# Side-chain edits in a nanobody against a PilZ domain protein

The starting design is a nanobody (VHH) modelled against a PilZ domain-containing protein from Solirubrobacterales. It lies across the target's strands, holding on mainly through CDR3.

Target sequence: MSVMAQSRAPKADVALSCILRRSVGSPIPAQTLEVGPRGMQVRSQRPLSLDETVGFELPDLGIRVCGRARVLRVDRSTVYALRFEGLPDPMIRRLHALATSRR

Starting nanobody: QVQLVESGGGLVQAGGSLRLSCAASGSSSIFSRMGWYRQAPGKQREVVATSTKGGYTNYADSVKGRFTISRDNDKNTVDLQMNNLKPEDTADYYCRALLEPEPFDFTEYWGQGTQVTVSS

Folding the sequences together gives this model.
Amino acid sequence: MSVMAQSRAPKADVALSCILRRSVGSPIPAQTLEVGPRGMQVRSQRPLSLDETVGFELPDLGIRVCGRARVLRVDRSTVYALRFEGLPDPMIRRLHALATSRR
Amino acid sequence: QVQLVESGGGLVQAGGSLRLSCAASGSSSIFSRMGWYRQAPGKQREVVATSTKGGYTNYADSVKGRFTISRDNDKNTVDLQMNNLKPEDTADYYCRALLEPEPFDFTEYWGQGTQVTVSS
Repeated sequence: MSVMAQSRAPKADVALSCILRRSVGSPIPAQTLEVGPRGMQVRSQRPLSLDETVGFELPDLGIRVCGRARVLRVDRSTVYALRFEGLPDPMIRRLHALATSRR
Repeated sequence: QVQLVESGGGLVQAGGSLRLSCAASGSSSIFSRMGWYRQAPGKQREVVATSTKGGYTNYADSVKGRFTISRDNDKNTVDLQMNNLKPEDTADYYCRALLEPEPFDFTEYWGQGTQVTVSS
């Protein structure tokens, strides 16, 4: 069913603790607003730049989900959308399960 | 197939103005974001200005008050009016367009660039 190519990646409206890291400086506390297997929307305690790649960690998912993410959208003054960069399959599956459980 | 075509670059004296234009072809979708980036020789590519389909704009500090981004969602175009140009604005200017067909699954497109040279 072509319209039912409902392989749309899910997302969840969930507040999780998030840590963002640059190559220098202190870790940046953040909190998710939305999470999916391809990325997340976060409220960051420090300004992020468009197209910046940061390290991230989501420690509270039963497994440690961490990697790199690229800032691709500024939604408002402290809110950003990040795309994950090349996460290992177990982490992608955990994020997908989280997003699907909130449907 | 999406193509972004920039125009409007050239040589201009300091204090002058240029208007860059970018037209997207091959897409019936409205891009979630379009914008302008620049890269000077020996430097990293940096954001100059962006505009969302909803009208939110963002500018690099170095261009605020001098550059104005405008966007036409119906024509899939984005323009950059550059006033009071300075030699440090000399760079290749690139158009970027962003689609988000799935949550956080961004697809980005880049133009081939247009050169702006500001002489003193």

Numbering is sequential along each chain, not by an antibody scheme. All structures here are predicted, and the binding outcomes come from scoring their interfaces, not from measurement.

In CDR3, Phe104 rests on target Glu34, Arg38 to Gln41, and Ala81, while Phe106 lies against target Leu72, Arg73 and Arg83. Binder Arg96, Glu100 and Glu108 form salt bridges with target Asp51, Arg73 and Arg70, respectively. Each variant is built from, and compared with, the working design, meaning the best one so far.

## Thr57→Pro and Thr107→Val

Together, these edits in CDR2 and CDR3 improve predicted binding. Neither position touches the target steadily before or after, so direct contacts do not explain the gain. Elsewhere, binder Arg33 gains a salt bridge with target Asp75, while binder Tyr37 and Arg96 lose their polar bonds to target Asp51. Both edits enter the working design.

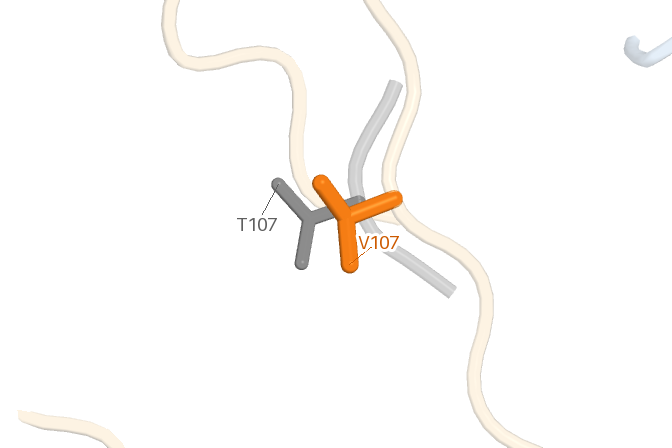
Thr107→Val, with the old side chain gray and the new one orange; target residues, blue in close-ups, are too distant to appear here. The close-ups each come from a single predicted structure, whose polar contacts are dashed; a bond that most other predictions lack is treated as absent in the text.

## Arg96→Lys

This CDR3 edit is predicted to be very helpful. In the working design, Arg96 leans on target Leu50 and hydrogen-bonds to the Leu72 backbone. Lysine instead restores the salt bridge with target Asp51, despite the like charge of target Arg70 nearby. Binder Tyr37 regains its hydrogen bond to Asp51, and binder Ser32 gains one to target Arg73. The compact amine probably fits beside the carboxylate better than arginine's broad tip. Lys96 is carried forward.

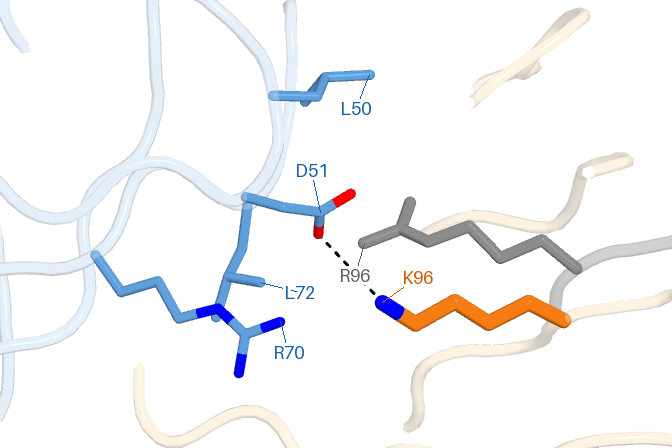
Arg96→Lys with target Leu50, Asp51, Arg70 and Leu72.

## Phe106→Met

Predicted binding is greatly reduced by this CDR3 edit. Phe106 covers target Leu72, Arg73 and Ala81, and its backbone hydrogen-bonds to target Arg83. With methionine, no reliable complex emerges. In this background, a flexible chain may be a poor substitute for the rigid ring. Phe106 stays.

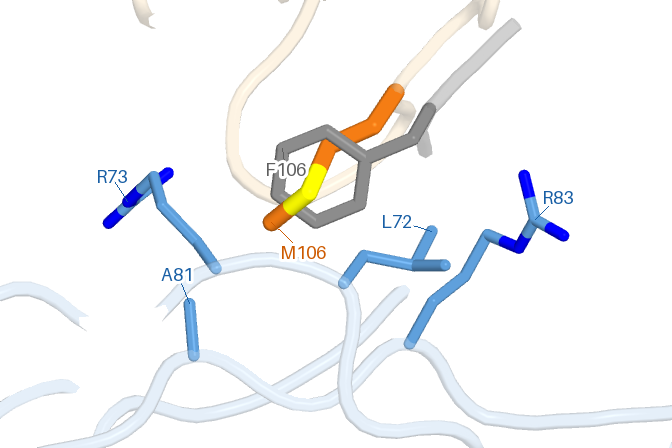
Phe106→Met with target Leu72, Arg73, Ala81 and Arg83.

## Tyr56→Leu

The variant is predicted to bind much more weakly. Tyr56, in CDR2, lies along target Val74, Asp75 and Arg76 and hydrogen-bonds to the Ser77 backbone. Leucine keeps none of this, probably because it is shorter and has no hydroxyl. Binder Ser32 and Thr52 also lose their hold on target Arg73. The edit is dropped.

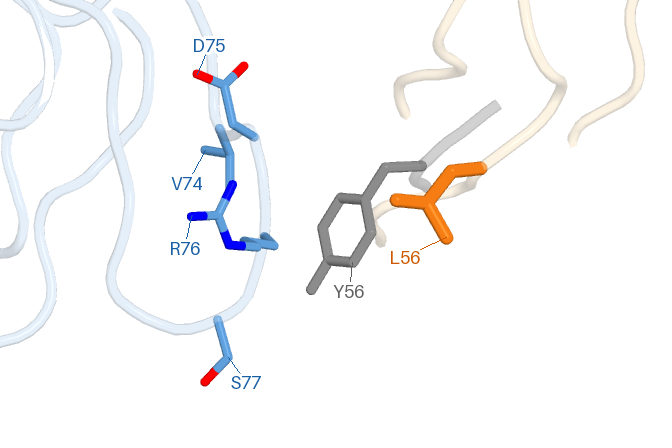
Tyr56→Leu with target Val74, Asp75, Arg76 and Ser77.

## Arg33→Ser and Phe104→Gly

The predicted effect of this pair is strongly negative. In CDR1, Ser33 still touches target Arg73 but gives up arginine's hydrogen bond to the target Leu72 backbone. Gly104 only grazes the target, where phenylalanine covered Glu34, Gly39, Met40, Gln41 and Ala81. Losing that ring is the likelier cause, though the pair cannot prove it. Neither edit is kept.

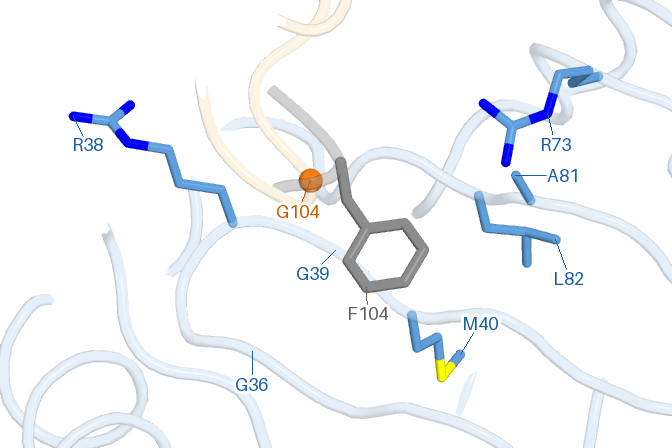
Phe104→Gly with target Gly36, Arg38, Gly39, Met40, Arg73, Ala81 and Leu82.

## Thr52→Gly

This CDR2 edit is predicted to be very harmful. Thr52 presses against target Arg73, and glycine has no side chain to do so. Binder Ser32 loses its hydrogen bond to Arg73 and binder Tyr56 slips off target Val74, suggesting that the threonine also supports its neighbours. Thr52 remains.

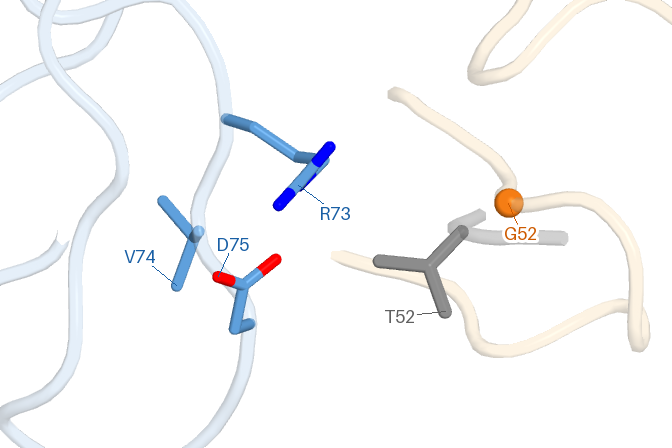
Thr52→Gly with target Arg73, Val74 and Asp75.

## Glu100→Tyr

By the score, this variant is far inferior. Glu100, in CDR3, forms a salt bridge with target Arg73, and the tyrosine variant has no dependable binding pose. A bulky neutral ring presumably cannot replace the charge pairing. The working design keeps Glu100.

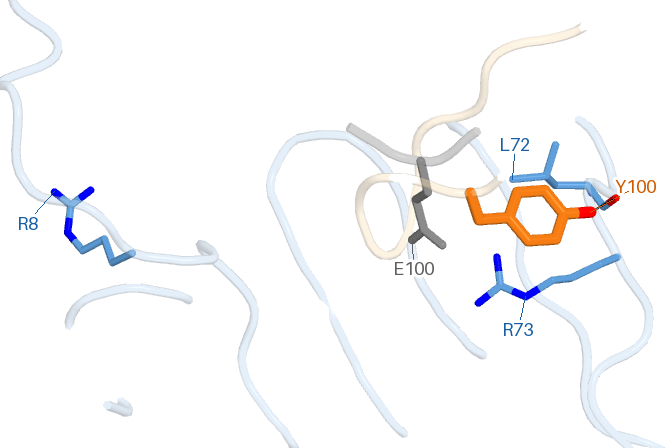
Glu100→Tyr with target Arg8, Leu72 and Arg73.

## Pro103→Asn and Phe104→Glu

These adjacent CDR3 edits sharply reduce predicted binding. Pro103 rests on target Ala9 and Lys11, and Phe104 on the patch around target Met40. The variant cannot be placed with confidence. Glutamate would bring a negative charge near target Glu34, and asparagine could loosen the loop; either might contribute. Both are discarded.

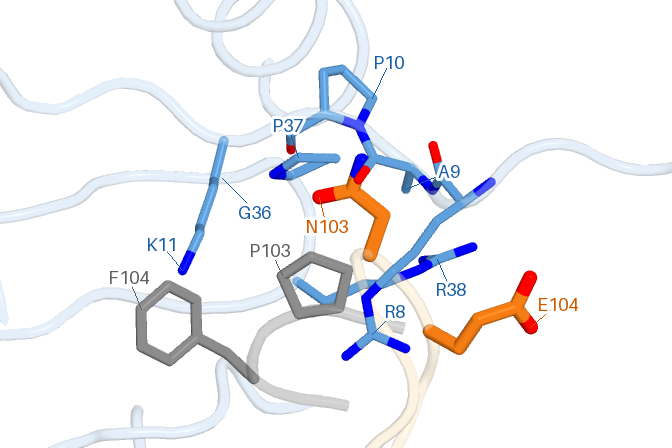
Pro103→Asn and Phe104→Glu laid onto the earlier design's pose, with target Arg8 to Lys11 and Gly36 to Arg38.

## Tyr56→Trp and Pro101→Leu

The pair is predicted to bind far more weakly. Trp56 loses tyrosine's contacts along target Val74 to Ser77, and three binder residues, Ser32, Arg33 and Thr52, lose contacts with target Arg73. Position 101, in CDR3, has no steady contact either way, although removing proline could alter the loop. Aromatic character alone seems insufficient at 56. Neither edit is retained.

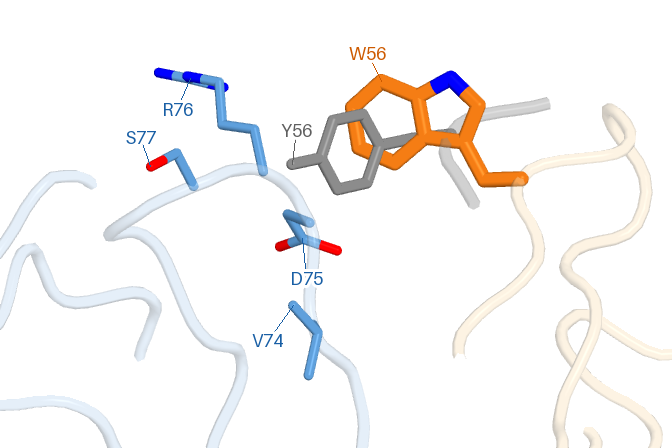
Tyr56→Trp with target Val74, Asp75, Arg76 and Ser77.

## Arg33→Ser and Phe106→Met

Combined, these edits are predicted to be helpful. Ser33 stays against target Arg73 without bringing a positive charge to it. Met106 keeps phenylalanine's contacts and backbone hydrogen bond, and also packs against target Leu82 and Arg83. Binder Glu108 adds a salt bridge with Arg83 and a contact with target Leu72.

Methionine was predicted to be very harmful alongside Arg33, so its effect depends on context. Perhaps the smaller serine lets the binder settle around Arg73 in a way that suits a flexible chain. Both edits join the working design.

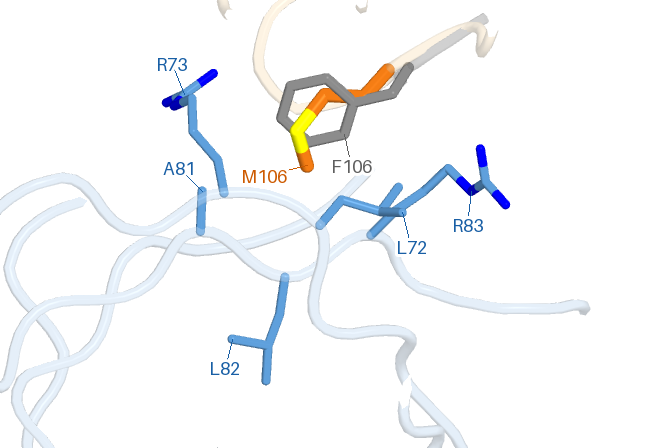
Phe106→Met with target Leu72, Arg73, Ala81, Leu82 and Arg83.

## Ser32→Met and Tyr56→Ile

Predicted binding falls with this pair. Met32, in CDR1, still touches target Arg73 but lacks serine's hydrogen bond to it. Ile56 merely brushes target Asp75, leaving most of tyrosine's site empty. Each edit removes a hydroxyl, and either loss could matter. The working design stands.

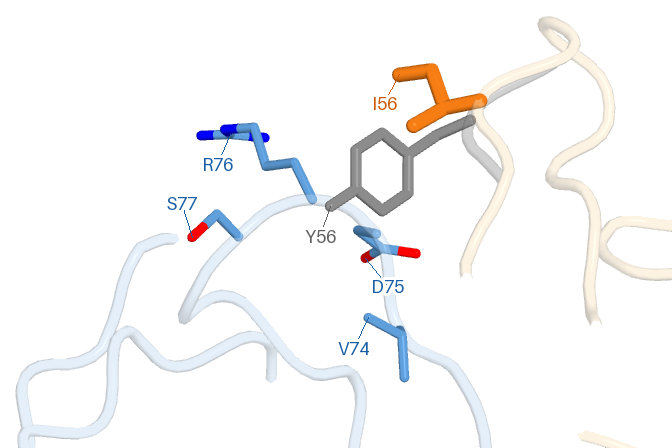
Tyr56→Ile with target Val74, Asp75, Arg76 and Ser77.

## Glu102→Leu

This CDR3 edit is predicted to be harmless, with no clear gain. Leucine touches target Ala9 just as glutamate does, which suggests that the negative charge contributes little here. Glu102 stays.

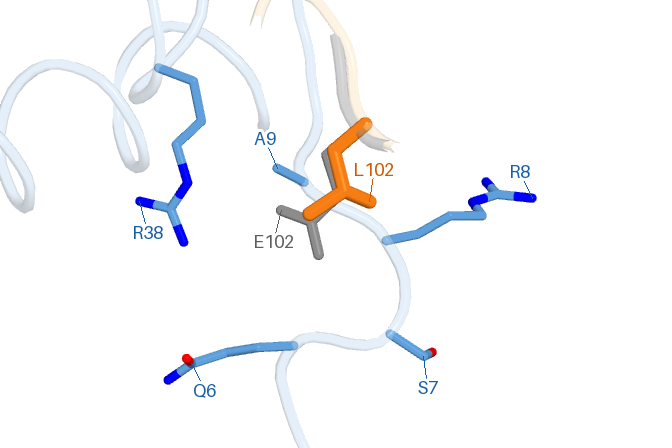
Glu102→Leu with target Gln6 to Ala9 and Arg38.

## Ser32→Thr and Ser33→Gly

The predicted effect of these CDR1 edits is negative. Thr32 still rests on target Arg73, but its hydrogen bond moves to the target Leu72 backbone. Gly33 leaves Arg73 and only skims target Leu50. The pose shifts, and framework Tyr37 and Val47 lose their packing on target Asp51 and Leu50. The serines may help set the binder's position, and both remain.

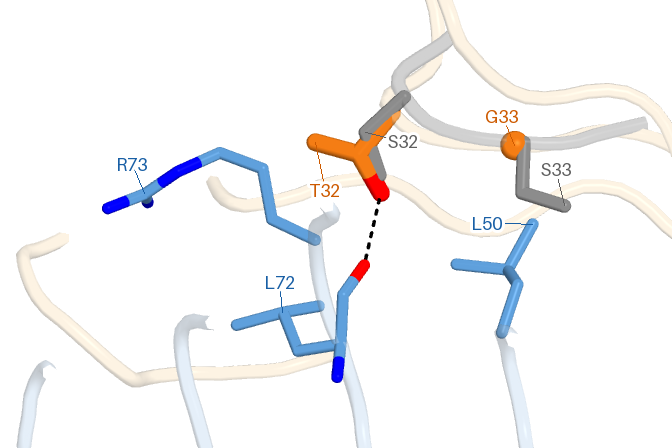
Ser32→Thr and Ser33→Gly, with the old binder laid onto the new pose beside target Leu50, Leu72 and Arg73.

## Glu102→Tyr

Predicted binding is essentially unchanged. Tyrosine keeps the contact with target Ala9 and adds one with target Arg8. As with leucine, the side chain seems to matter little beside this target loop. The edit is not adopted.

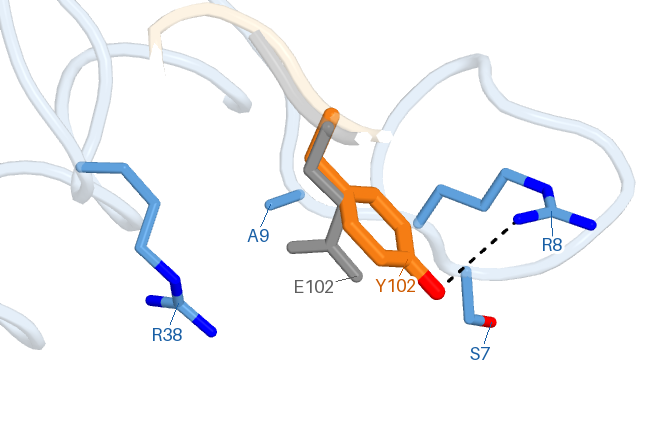
Glu102→Tyr with target Ser7, Arg8, Ala9 and Arg38.

## Ser33→Asp and Met106→Phe

This variant is far inferior by the score. Ser33 and Met106 both touch target Arg73 in the working design; with both replaced, no trustworthy pose is found. Aspartate might be expected to suit an arginine, but it could compete with binder Glu100 or be costly to bury. Phenylalanine was accommodated alongside Arg33, so the ring cannot simply be blamed. Both edits are set aside.

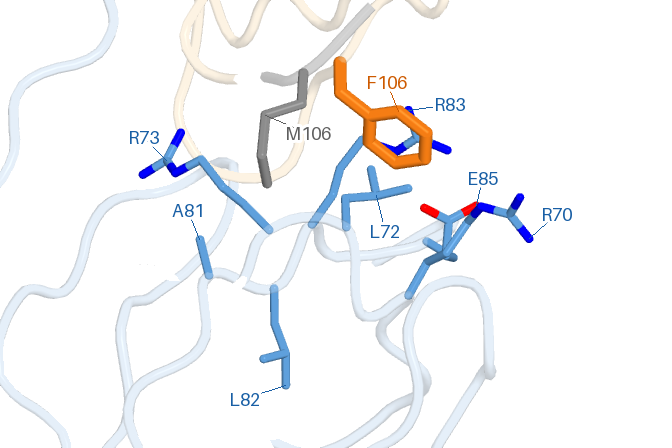
Met106→Phe laid onto the earlier design's pose, with target Arg70, Leu72, Arg73, Ala81 to Arg83, and Glu85.

## Tyr56→Leu and Pro103→Ser

Together, these edits are predicted to be harmful. Leu56 again loses the stretch from target Val74 to Ser77, and binder Asn58 comes away from Val74. Ser103 keeps proline's contact with target Lys11 but not with Ala9. Given leucine's earlier result, it may account for the decline, leaving serine's effect uncertain. Neither is carried forward.

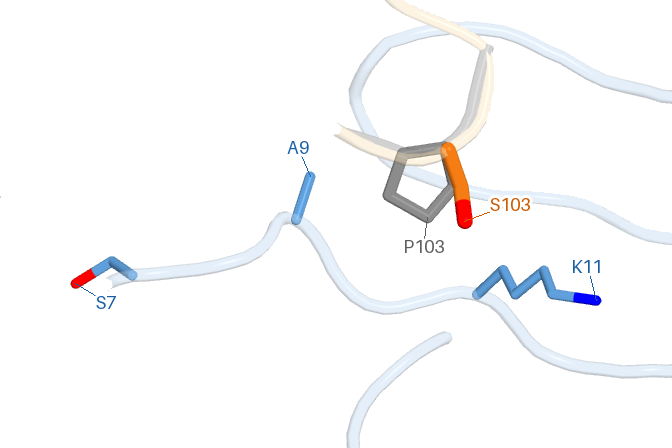
Pro103→Ser with target Ser7, Ala9 and Lys11.

## The final design

The best design carries Arg33→Ser, Thr57→Pro, Arg96→Lys, Phe106→Met and Thr107→Val. It is predicted to bind much more tightly than the starting design, with a confidently modelled interface.

Final nanobody: QVQLVESGGGLVQAGGSLRLSCAASGSSSIFSSMGWYRQAPGKQREVVATSTKGGYPNYADSVKGRFTISRDNDKNTVDLQMNNLKPEDTADYYCKALLEPEPFDMVEYWGQGTQVTVSS

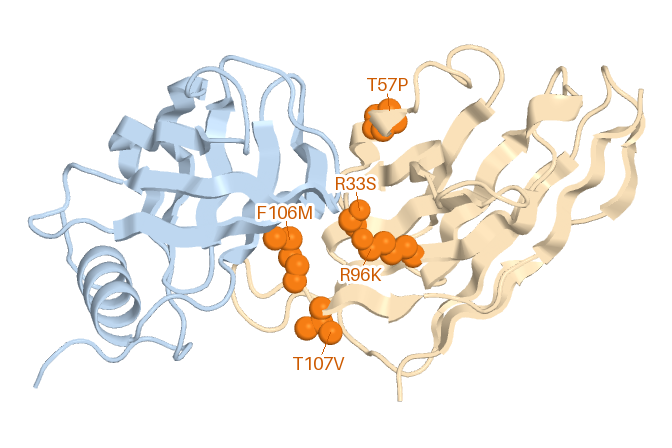
The final complex, with the target pale blue, the binder pale orange and the side chains that differ from the start as orange spheres.

## What the target wants from a binder

The predictions favor a close fit around target Arg73: a negative charge from Glu100, and small polar side chains from Ser32, Ser33 and Thr52. At binder position 96, they prefer lysine to arginine, pairing with target Asp51 alongside framework Tyr37.

Two rings appear to anchor the interface. Tyr56 spans target Val74 to Ser77, and no variant with leucine, isoleucine or tryptophan reproduces its contacts. Phe104 covers the patch around target Met40, although it is only ever replaced alongside another edit. Methionine at binder position 106 is favored together with Ser33, but not with Arg33. Binder position 102 accepts acidic, aliphatic and aromatic side chains alike.

The predictions argue against replacing either ring, removing the charge at 100 or cutting Thr52 back to glycine. They also caution against assuming that an extra acid near target Arg73 will help, or that an edit behaves the same way in every background.